How can an antibody grip a small surface where greasy side chains lie among charged ones and exposed loop backbone? It has to cover the former while supplying partners for the polar groups it takes out of water. The target here is a helix-hairpin-helix DNA-binding motif class 1 domain-containing protein from a Latescibacteria bacterium.

Target: MIRAVEPPPADTISRKAPWGRLDLNRATEEELKDLPRIGPELARRIVSYRRENGPFRSVDDLLKVKGIGPKTLKQIRPFVEVAGK

Starting antibody Fv: VH: QVQLLESGGKLVKPGGSLRLSCAASGFTYSSNQDIWIRQAPGKGLEWISYISSSGSNKIYADSLMGRFTISRDNAKNSLYLQMNSLRTEDTAVYYCARRNLSLRDRQRGEEYPLHWGQGTLVTVSS VL: DIVMTQSPLSLPVTPGEPASISCRSSQSLVDFFGYDQLEWYLQKPGQSPQLLIYLASKRASGVPDRFSGSGSGTDFTLKISRVEAEDAGVYYCMQTLELPVTFGGGTKVEIK

Predicted starting complex, target first:
Amino acid sequence: MIRAVEPPPADTISRKAPWGRLDLNRATEEELKDLPRIGPELARRIVSYRRENGPFRSVDDLLKVKGIGPKTLKQIRPFVEVAGK
Amino acid sequence: QVQLLESGGKLVKPGGSLRLSCAASGFTYSSNQDIWIRQAPGKGLEWISYISSSGSNKIYADSLMGRFTISRDNAKNSLYLQMNSLRTEDTAVYYCARRNLSLRDRQRGEEYPLHWGQGTLVTVSS
Amino acid sequence: DIVMTQSPLSLPVTPGEPASISCRSSQSLVDFFGYDQLEWYLQKPGQSPQLLIYLASKRASGVPDRFSGSGSGTDFTLKISRVEAEDAGVYYCMQTLELPVTFGGGTKVEIK
């Protein structure tokens, strides 16, 4: 059993990042459909997931959305952001 | 018609604090990414801070040394900059700027460029 | 950080003559979609910066056609085909590819 984790390493918030990435914690279904491999159904599932489970804590949390696997995540990662990740 | 309007700039003594506000209106996209930029008298433009559309991702220029905090209130369409431990070097006109993000428009080469406010003057002097 | 290098720093120009301003970036400004994330601004005394050119070569609404932007990748040029008195001010290039946002040092255009 993994108990409560220590705070993440003292990596400072990345100062360098691509600008113009879509914020997963505010993007609408219409905006999410602009992502590669994300159609109406997956866009709806992303919004439903964050509504039901709270904000995404990392881009990797997209793997918890049904229908989003590692290949899809790799393709959309350059276009999305979540706090520091 | 889109508009950004900064307020709160005034004369403050070194070591003081000040909060700047930026009121946004007329923007129809929900995915807005905001920055603060400043310009010291007679000097060039310097980026200060970034905040993502949800407010969850924030980035600061190293020159601020942790003294400033960016925030936003999406219900009020407002952006803020909390400035602490002010120094004479922080004297500048402070601009807020907003990028409307549409990946579709970016892909089509139709991205609308950055919108700027009119600026608010902060003077830090004894 | 992407370093933006502008030249010249000062550009006195006779009215009616052409002007050319250079901006060089320390790395390519081409985004995932193939567009150069480079903007040009004019700041007149006492005013906020005014957009002239975006995506390296597209004129903003209301900008006279005597202004043109060119270049790609790391080398960009703003040209004014026939300088007018109202064109005086400080010109800046700005990259919008990545954070931190960075600016050229400015080019002061003076009418002689």

All structures and outcomes come from computation, not from experiment. H: and L: mark the antibody's heavy and light chains, each numbered sequentially; unprefixed residues belong to the target. Each variant is compared with the working design, the best so far.

## Arginine in CDR-H3

Q: What does H:L103R do, replacing a leucine that rests against L22, L35 and F79?

A: Predicted affinity is far lower, and no reliable pose emerges. This hydrophobic patch probably cannot accommodate a charge.

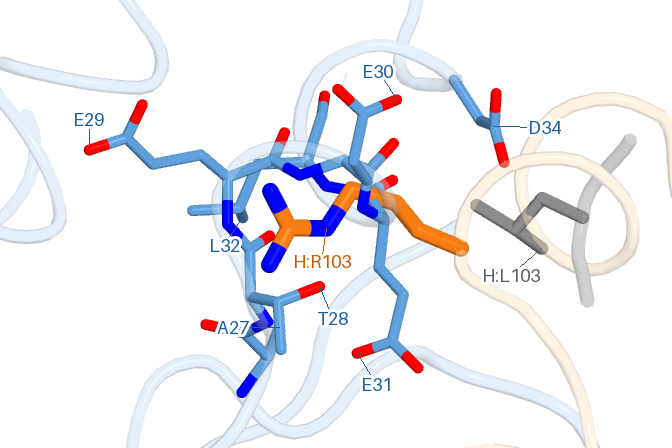
H:L103R on the earlier pose near E31, L32 and D34, with the old side chain gray, the new orange and the target blue. Dashes in these pictures mark polar contacts in a single prediction; the text follows the consensus of the predictions, so the two can differ.

## Basic residues in CDR-H2

Q: H:Y50 touches W19 and hydrogen-bonds to E81, H:S52 bonds to D23, H:I59 meets R15, and L:V101 meets W19. What about H:Y50K+H:S52R+H:I59Y+L:V101I?

A: It underperforms badly in silico, with no dependable pose. Long basic side chains may not fit despite the nearby acids, but no replacement is isolated.

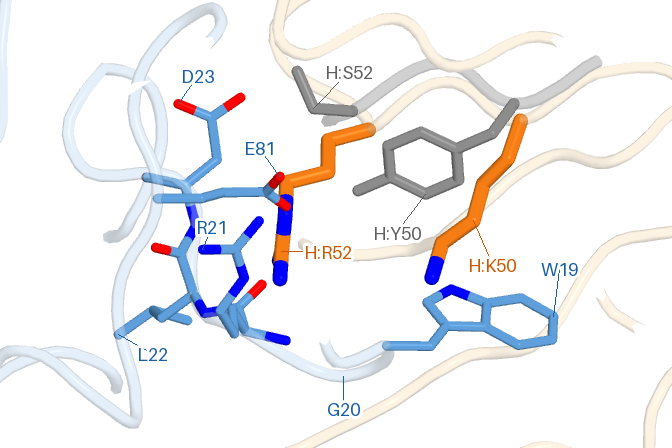
H:S52R and H:Y50K on the earlier pose, near W19, D23 and E81.

## Rings in CDR-H2

Q: H:S53 and H:S54 hydrogen-bond to D23, while H:Y50 and L:T96 touch W19. How does H:Y50H+H:S53H+H:S54Y+L:T96M fare?

A: It is predicted to diminish binding greatly, and its placement is uncertain. Rings may crowd the turn where the serines sit.

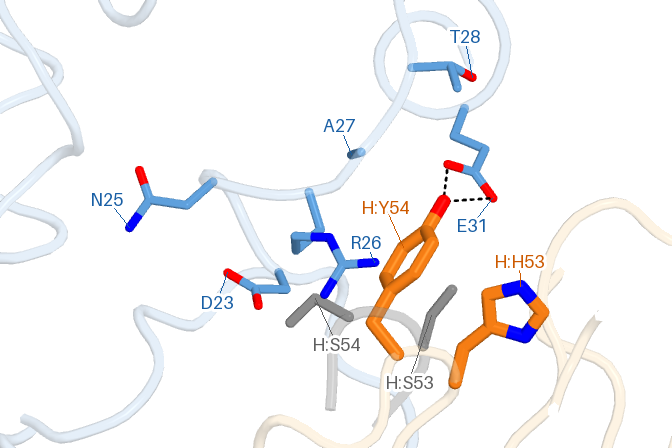
H:S54Y and H:S53H near D23, N25 and R26.

## Resizing hydrophobic contacts

Q: H:L103 and L:F32 touch F79; H:L114 and L:T96 touch W19. What follows from H:L103G+H:L114F+L:F32L+L:T96M?

A: Predicted affinity falls steeply, without a trustworthy pose. Losing the leucine at H:103 is one plausible cause.

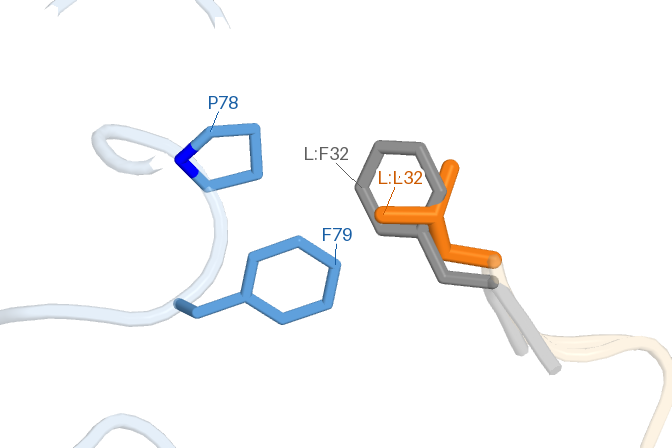
L:F32L on the earlier pose, beside P78 and F79.

## Tyrosines, threonine and aspartate

Q: H:S30 bonds to R26 and E31, H:R99 and L:T96 touch W19, and L:F32 touches F79. What of H:S30T+H:R99Y+L:F32Y+L:T96D?

A: This variant underperforms in silico. L:Y32 additionally reaches V5, P7 and P8, but the pose shifts, and hydrogen bonds from H:S31 to E31 and H:Q33 to W19 disappear. The added contacts apparently fail to compensate.

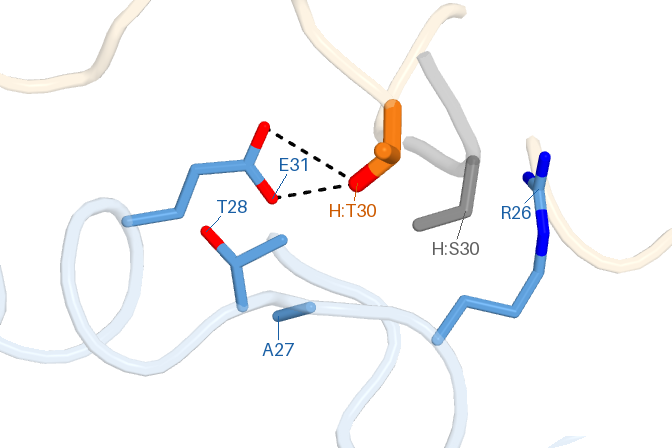
H:S30T near R26, T28 and E31.

## Around the W19 loop

Q: H:Q33 bonds to W19, E81 and the G20–R21 backbone. H:R99 touches W19, H:L101 lies along G20–L22, and L:F32 meets F79. What does H:Q33E+H:R99L+H:L101F+L:F32I do?

A: It is predicted to boost binding and becomes the working design. H:E33 lies against W19 and G20, still bonding to the G20 backbone, and the other replacements keep their partners. Leucine may suit the tryptophan better than arginine, and phenylalanine may cover the loop more fully, but the credit belongs to the set.

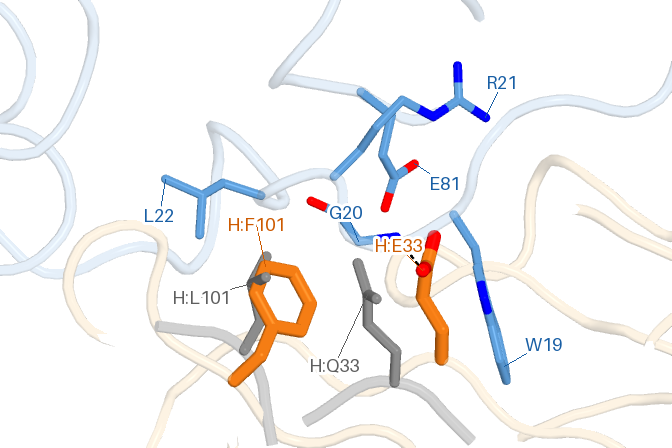
H:Q33E and H:L101F by W19, G20, R21 and L22.

## Charge at H:107

Q: H:Q107 has no stable target contact. Does H:Q107R matter?

A: Predicted affinity is essentially unchanged, so glutamine stays. The arginine bonds to the D34 backbone, while L:D1 loses a salt bridge to K16.

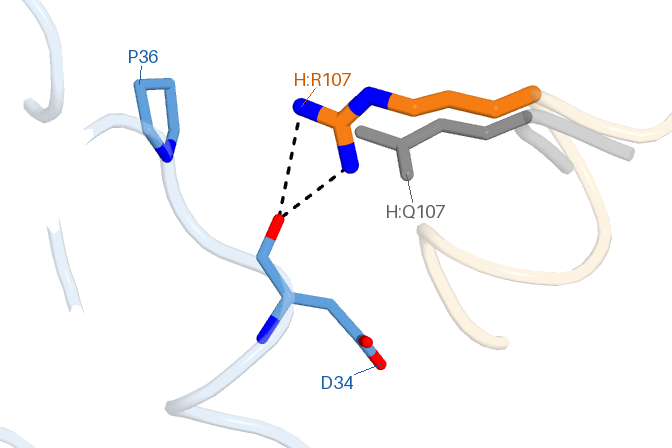
H:Q107R near D34 and P36.

## Proline in CDR-H3

Q: H:E33 and H:L99 touch W19, H:F101 covers G20–L22, and H:D105 has no steady partner. How does H:E33Q+H:L99R+H:F101P+H:D105F compare?

A: It underperforms severely in silico. The restored glutamine regains its hydrogen bonds, but the pose moves and H:S31 loses L22 and D23. Proline still touches G20–L22, though it may distort CDR-H3; the reversions could also contribute.

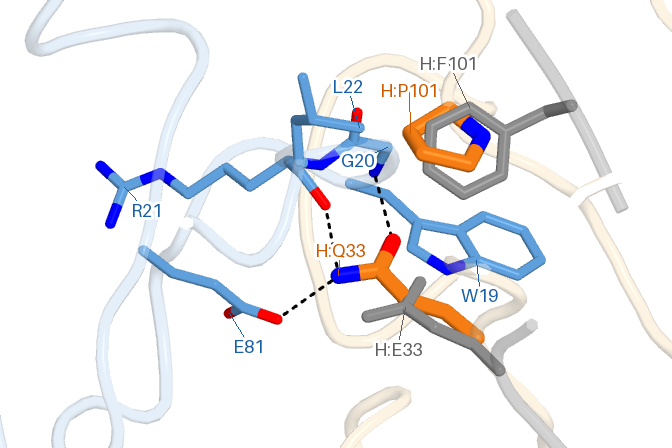
H:E33Q and H:F101P near W19, G20, L22 and E81.

## Arginine in CDR-H1

Q: H:S30 hydrogen-bonds to R26 and E31. What happens with H:S30R?

A: Predicted affinity is higher, and the replacement is kept. The arginine lies across R26, T28 and E31, and H:E33 gains a bond to the R21 backbone. Broader surface coverage probably helps, although no salt bridge to E31 appears.

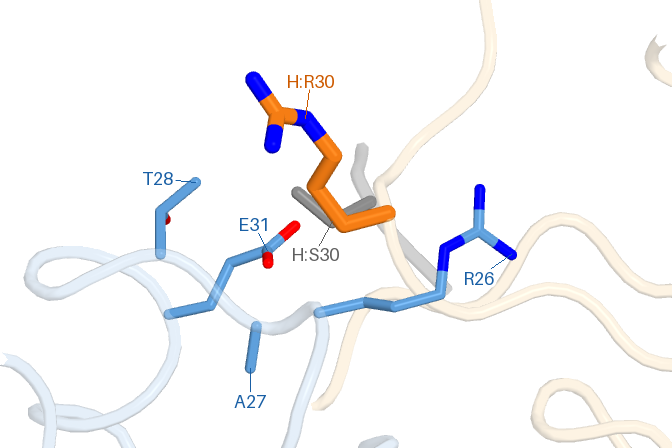
H:S30R beside R26, T28 and E31.

## H:107 in a new setting

Q: H:Q107 now bonds to the D34 backbone. What does H:Q107R do here?

A: This time it is predicted to diminish binding. The arginine only grazes D34 and P36, and H:S31 loses L22 and D23, though H:R30 gains a salt bridge to E31. The same replacement seems costlier once glutamine has a bond to lose.

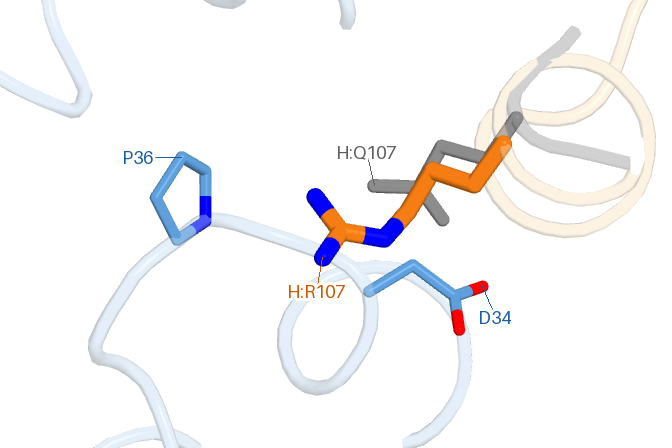
H:Q107R beside D34 and P36.

## Glycine in CDR-H2

Q: H:S54 bonds to D23 and E81 and touches A83. What is the effect of H:S54G?

A: Predicted affinity is much lower. Glycine keeps only the backbone bond to D23, the pose shifts, and H:E33 ends up near the like-charged E81. The serine probably anchors this turn.

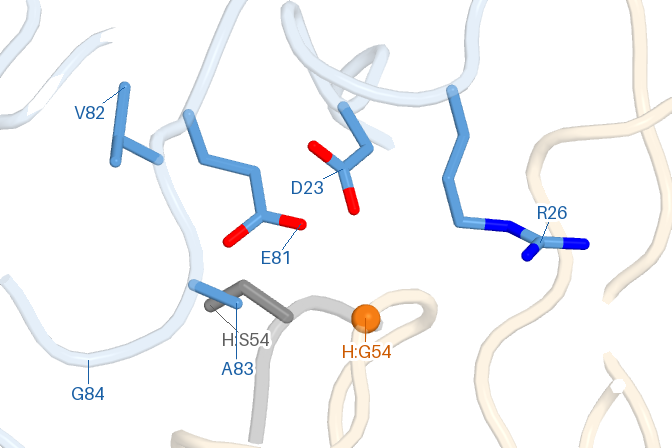
H:S54G near D23, E81 and A83.

## Glutamine at H:112

Q: H:Y112 makes no lasting target contact. What comes of H:Y112Q?

A: It outperforms the working design in silico and is carried forward. The glutamine has no steady partner either, and H:S54 newly touches V82. The contacts do not really explain the gain.

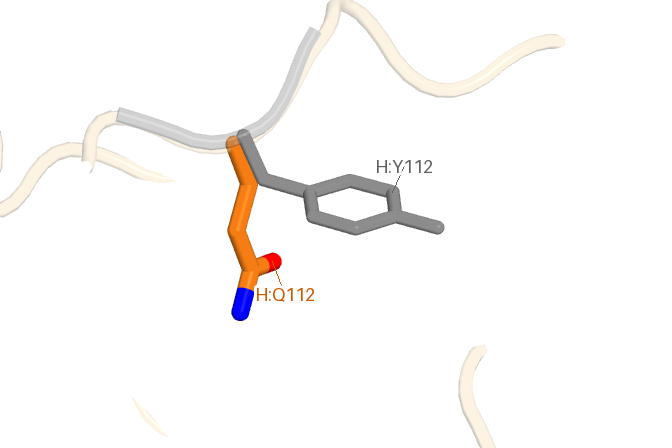
H:Y112Q, with no target residue close enough to draw.

## Exchanging basic residues

Q: H:K58 also lacks a regular partner. What about H:K58R?

A: Predicted affinity holds about level, and lysine stays. Arginine finds no partner itself, although H:D62 gains a salt bridge to R15.

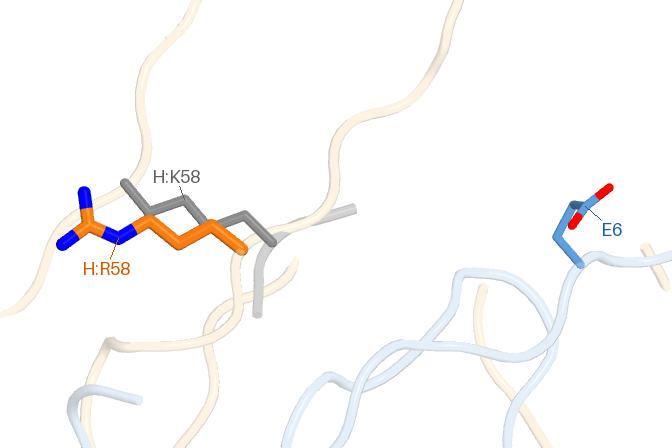
H:K58R, with E6 drawn.

## Leucine in CDR-L1

Q: L:F33 leans against F79. How does L:F33L fare?

A: It is predicted to diminish binding sharply. Leucine still reaches F79, but H:Y50 loses I13 and H:S53 loses D23. The aromatic ring may help hold the whole antibody in register.

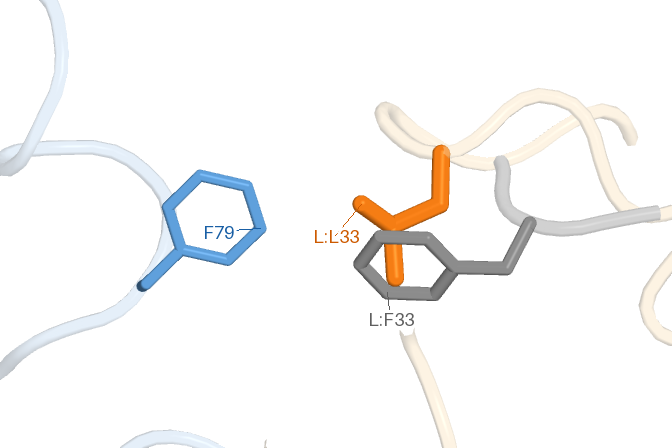
L:F33L beside F79.

## Three loops together

Q: H:S31 contacts L22 and D23, H:R106 bonds to the W19 backbone, L:L97 brushes P18 and W19, and L:L99 touches W19 and pairs backbones with A17. What does H:S31G+H:R106Y+L:L97Y+L:L99I do?

A: Predicted affinity drops far, and the model settles on no convincing pose. Several contacts with target backbone may be disturbed at once.

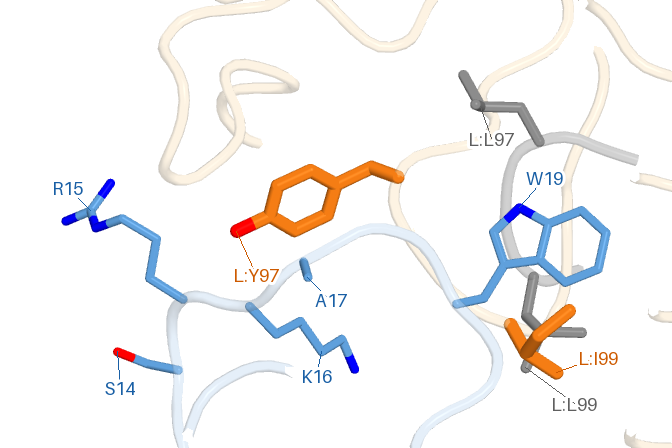
L:L99I and L:L97Y near K16, A17 and W19.

## Glycine in CDR-H3

Q: H:F101 covers G20, R21 and L22. What follows from H:F101G alone?

A: The variant underperforms heavily in silico and has no reliable placement. Glycine likely leaves a gap and loosens the loop.

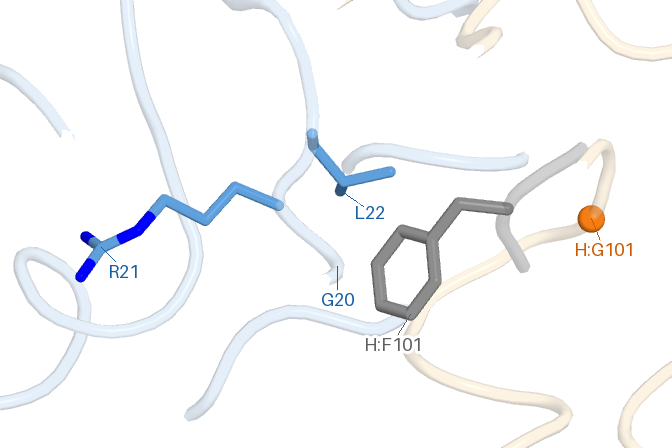
H:F101G on the earlier pose, beside G20, R21 and L22.

## Tyrosine in CDR-H2

Q: H:S52 now only skims I13 and E81. What does H:S52Y bring?

A: Predicted affinity is far lower. Tyrosine reaches L22 and D23, but the pose shifts and H:R30 loses R26. The ring probably makes room by displacing the antibody.

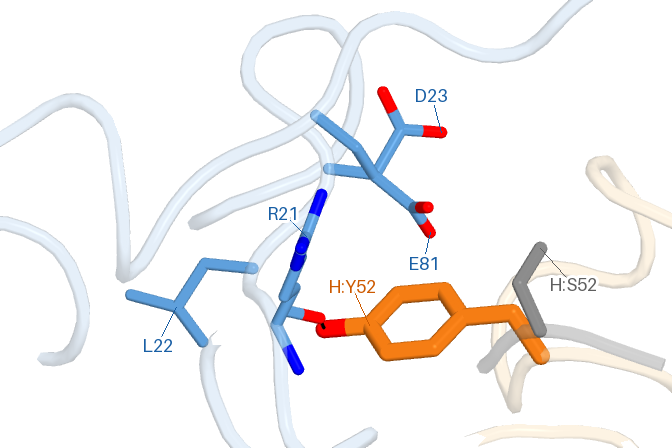
H:S52Y near L22, D23 and E81, with the old binder laid onto the new pose.

## What the target wants

The best design carries H:S30R+H:Q33E+H:R99L+H:L101F+H:Y112Q+L:F32I. Its modelled interface is confident, and its predicted affinity is far higher than at the start.

Final design: VH: QVQLLESGGKLVKPGGSLRLSCAASGFTYRSNEDIWIRQAPGKGLEWISYISSSGSNKIYADSLMGRFTISRDNAKNSLYLQMNSLRTEDTAVYYCARLNFSLRDRQRGEEQPLHWGQGTLVTVSS VL: DIVMTQSPLSLPVTPGEPASISCRSSQSLVDIFGYDQLEWYLQKPGQSPQLLIYLASKRASGVPDRFSGSGSGTDFTLKISRVEAEDAGVYYCMQTLELPVTFGGGTKVEIK

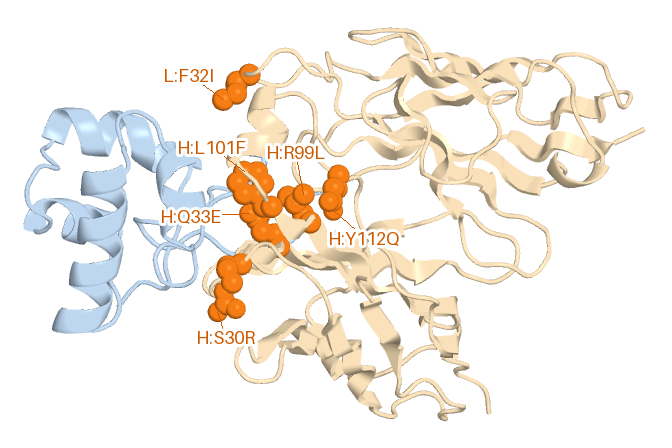
The final complex, target pale blue and binder pale orange, with side chains that differ from the start as orange spheres.

The predictions favor a largely hydrophobic enclosure for W19, formed by H:I35, H:Y50, H:L99, H:L114, L:L99 and L:V101. They favor a large nonpolar side chain at H:101 over G20–L22, leucine at H:103 against L35 and F79, and an aromatic ring at L:33 beside F79. The support for H:E33, H:L99 and L:I32 comes only as part of a combination.

Around that core, they favor small serines at H:52–54, with H:S53 and H:S54 bonding to D23 and E81, arginine at H:30 across R26, T28 and E31, and glutamine at H:107 by the D34 backbone. H:R104 pairs with E30 and D34 in the model, though it is never varied. Glutamine at H:112 is preferred to tyrosine for unclear reasons.

The predictions argue against arginine at H:103, glycine at H:54 or H:101, leucine at L:33 and bulk in the CDR-H2 turn. They also suggest that a new contact is worth little if existing ones are lost in making it.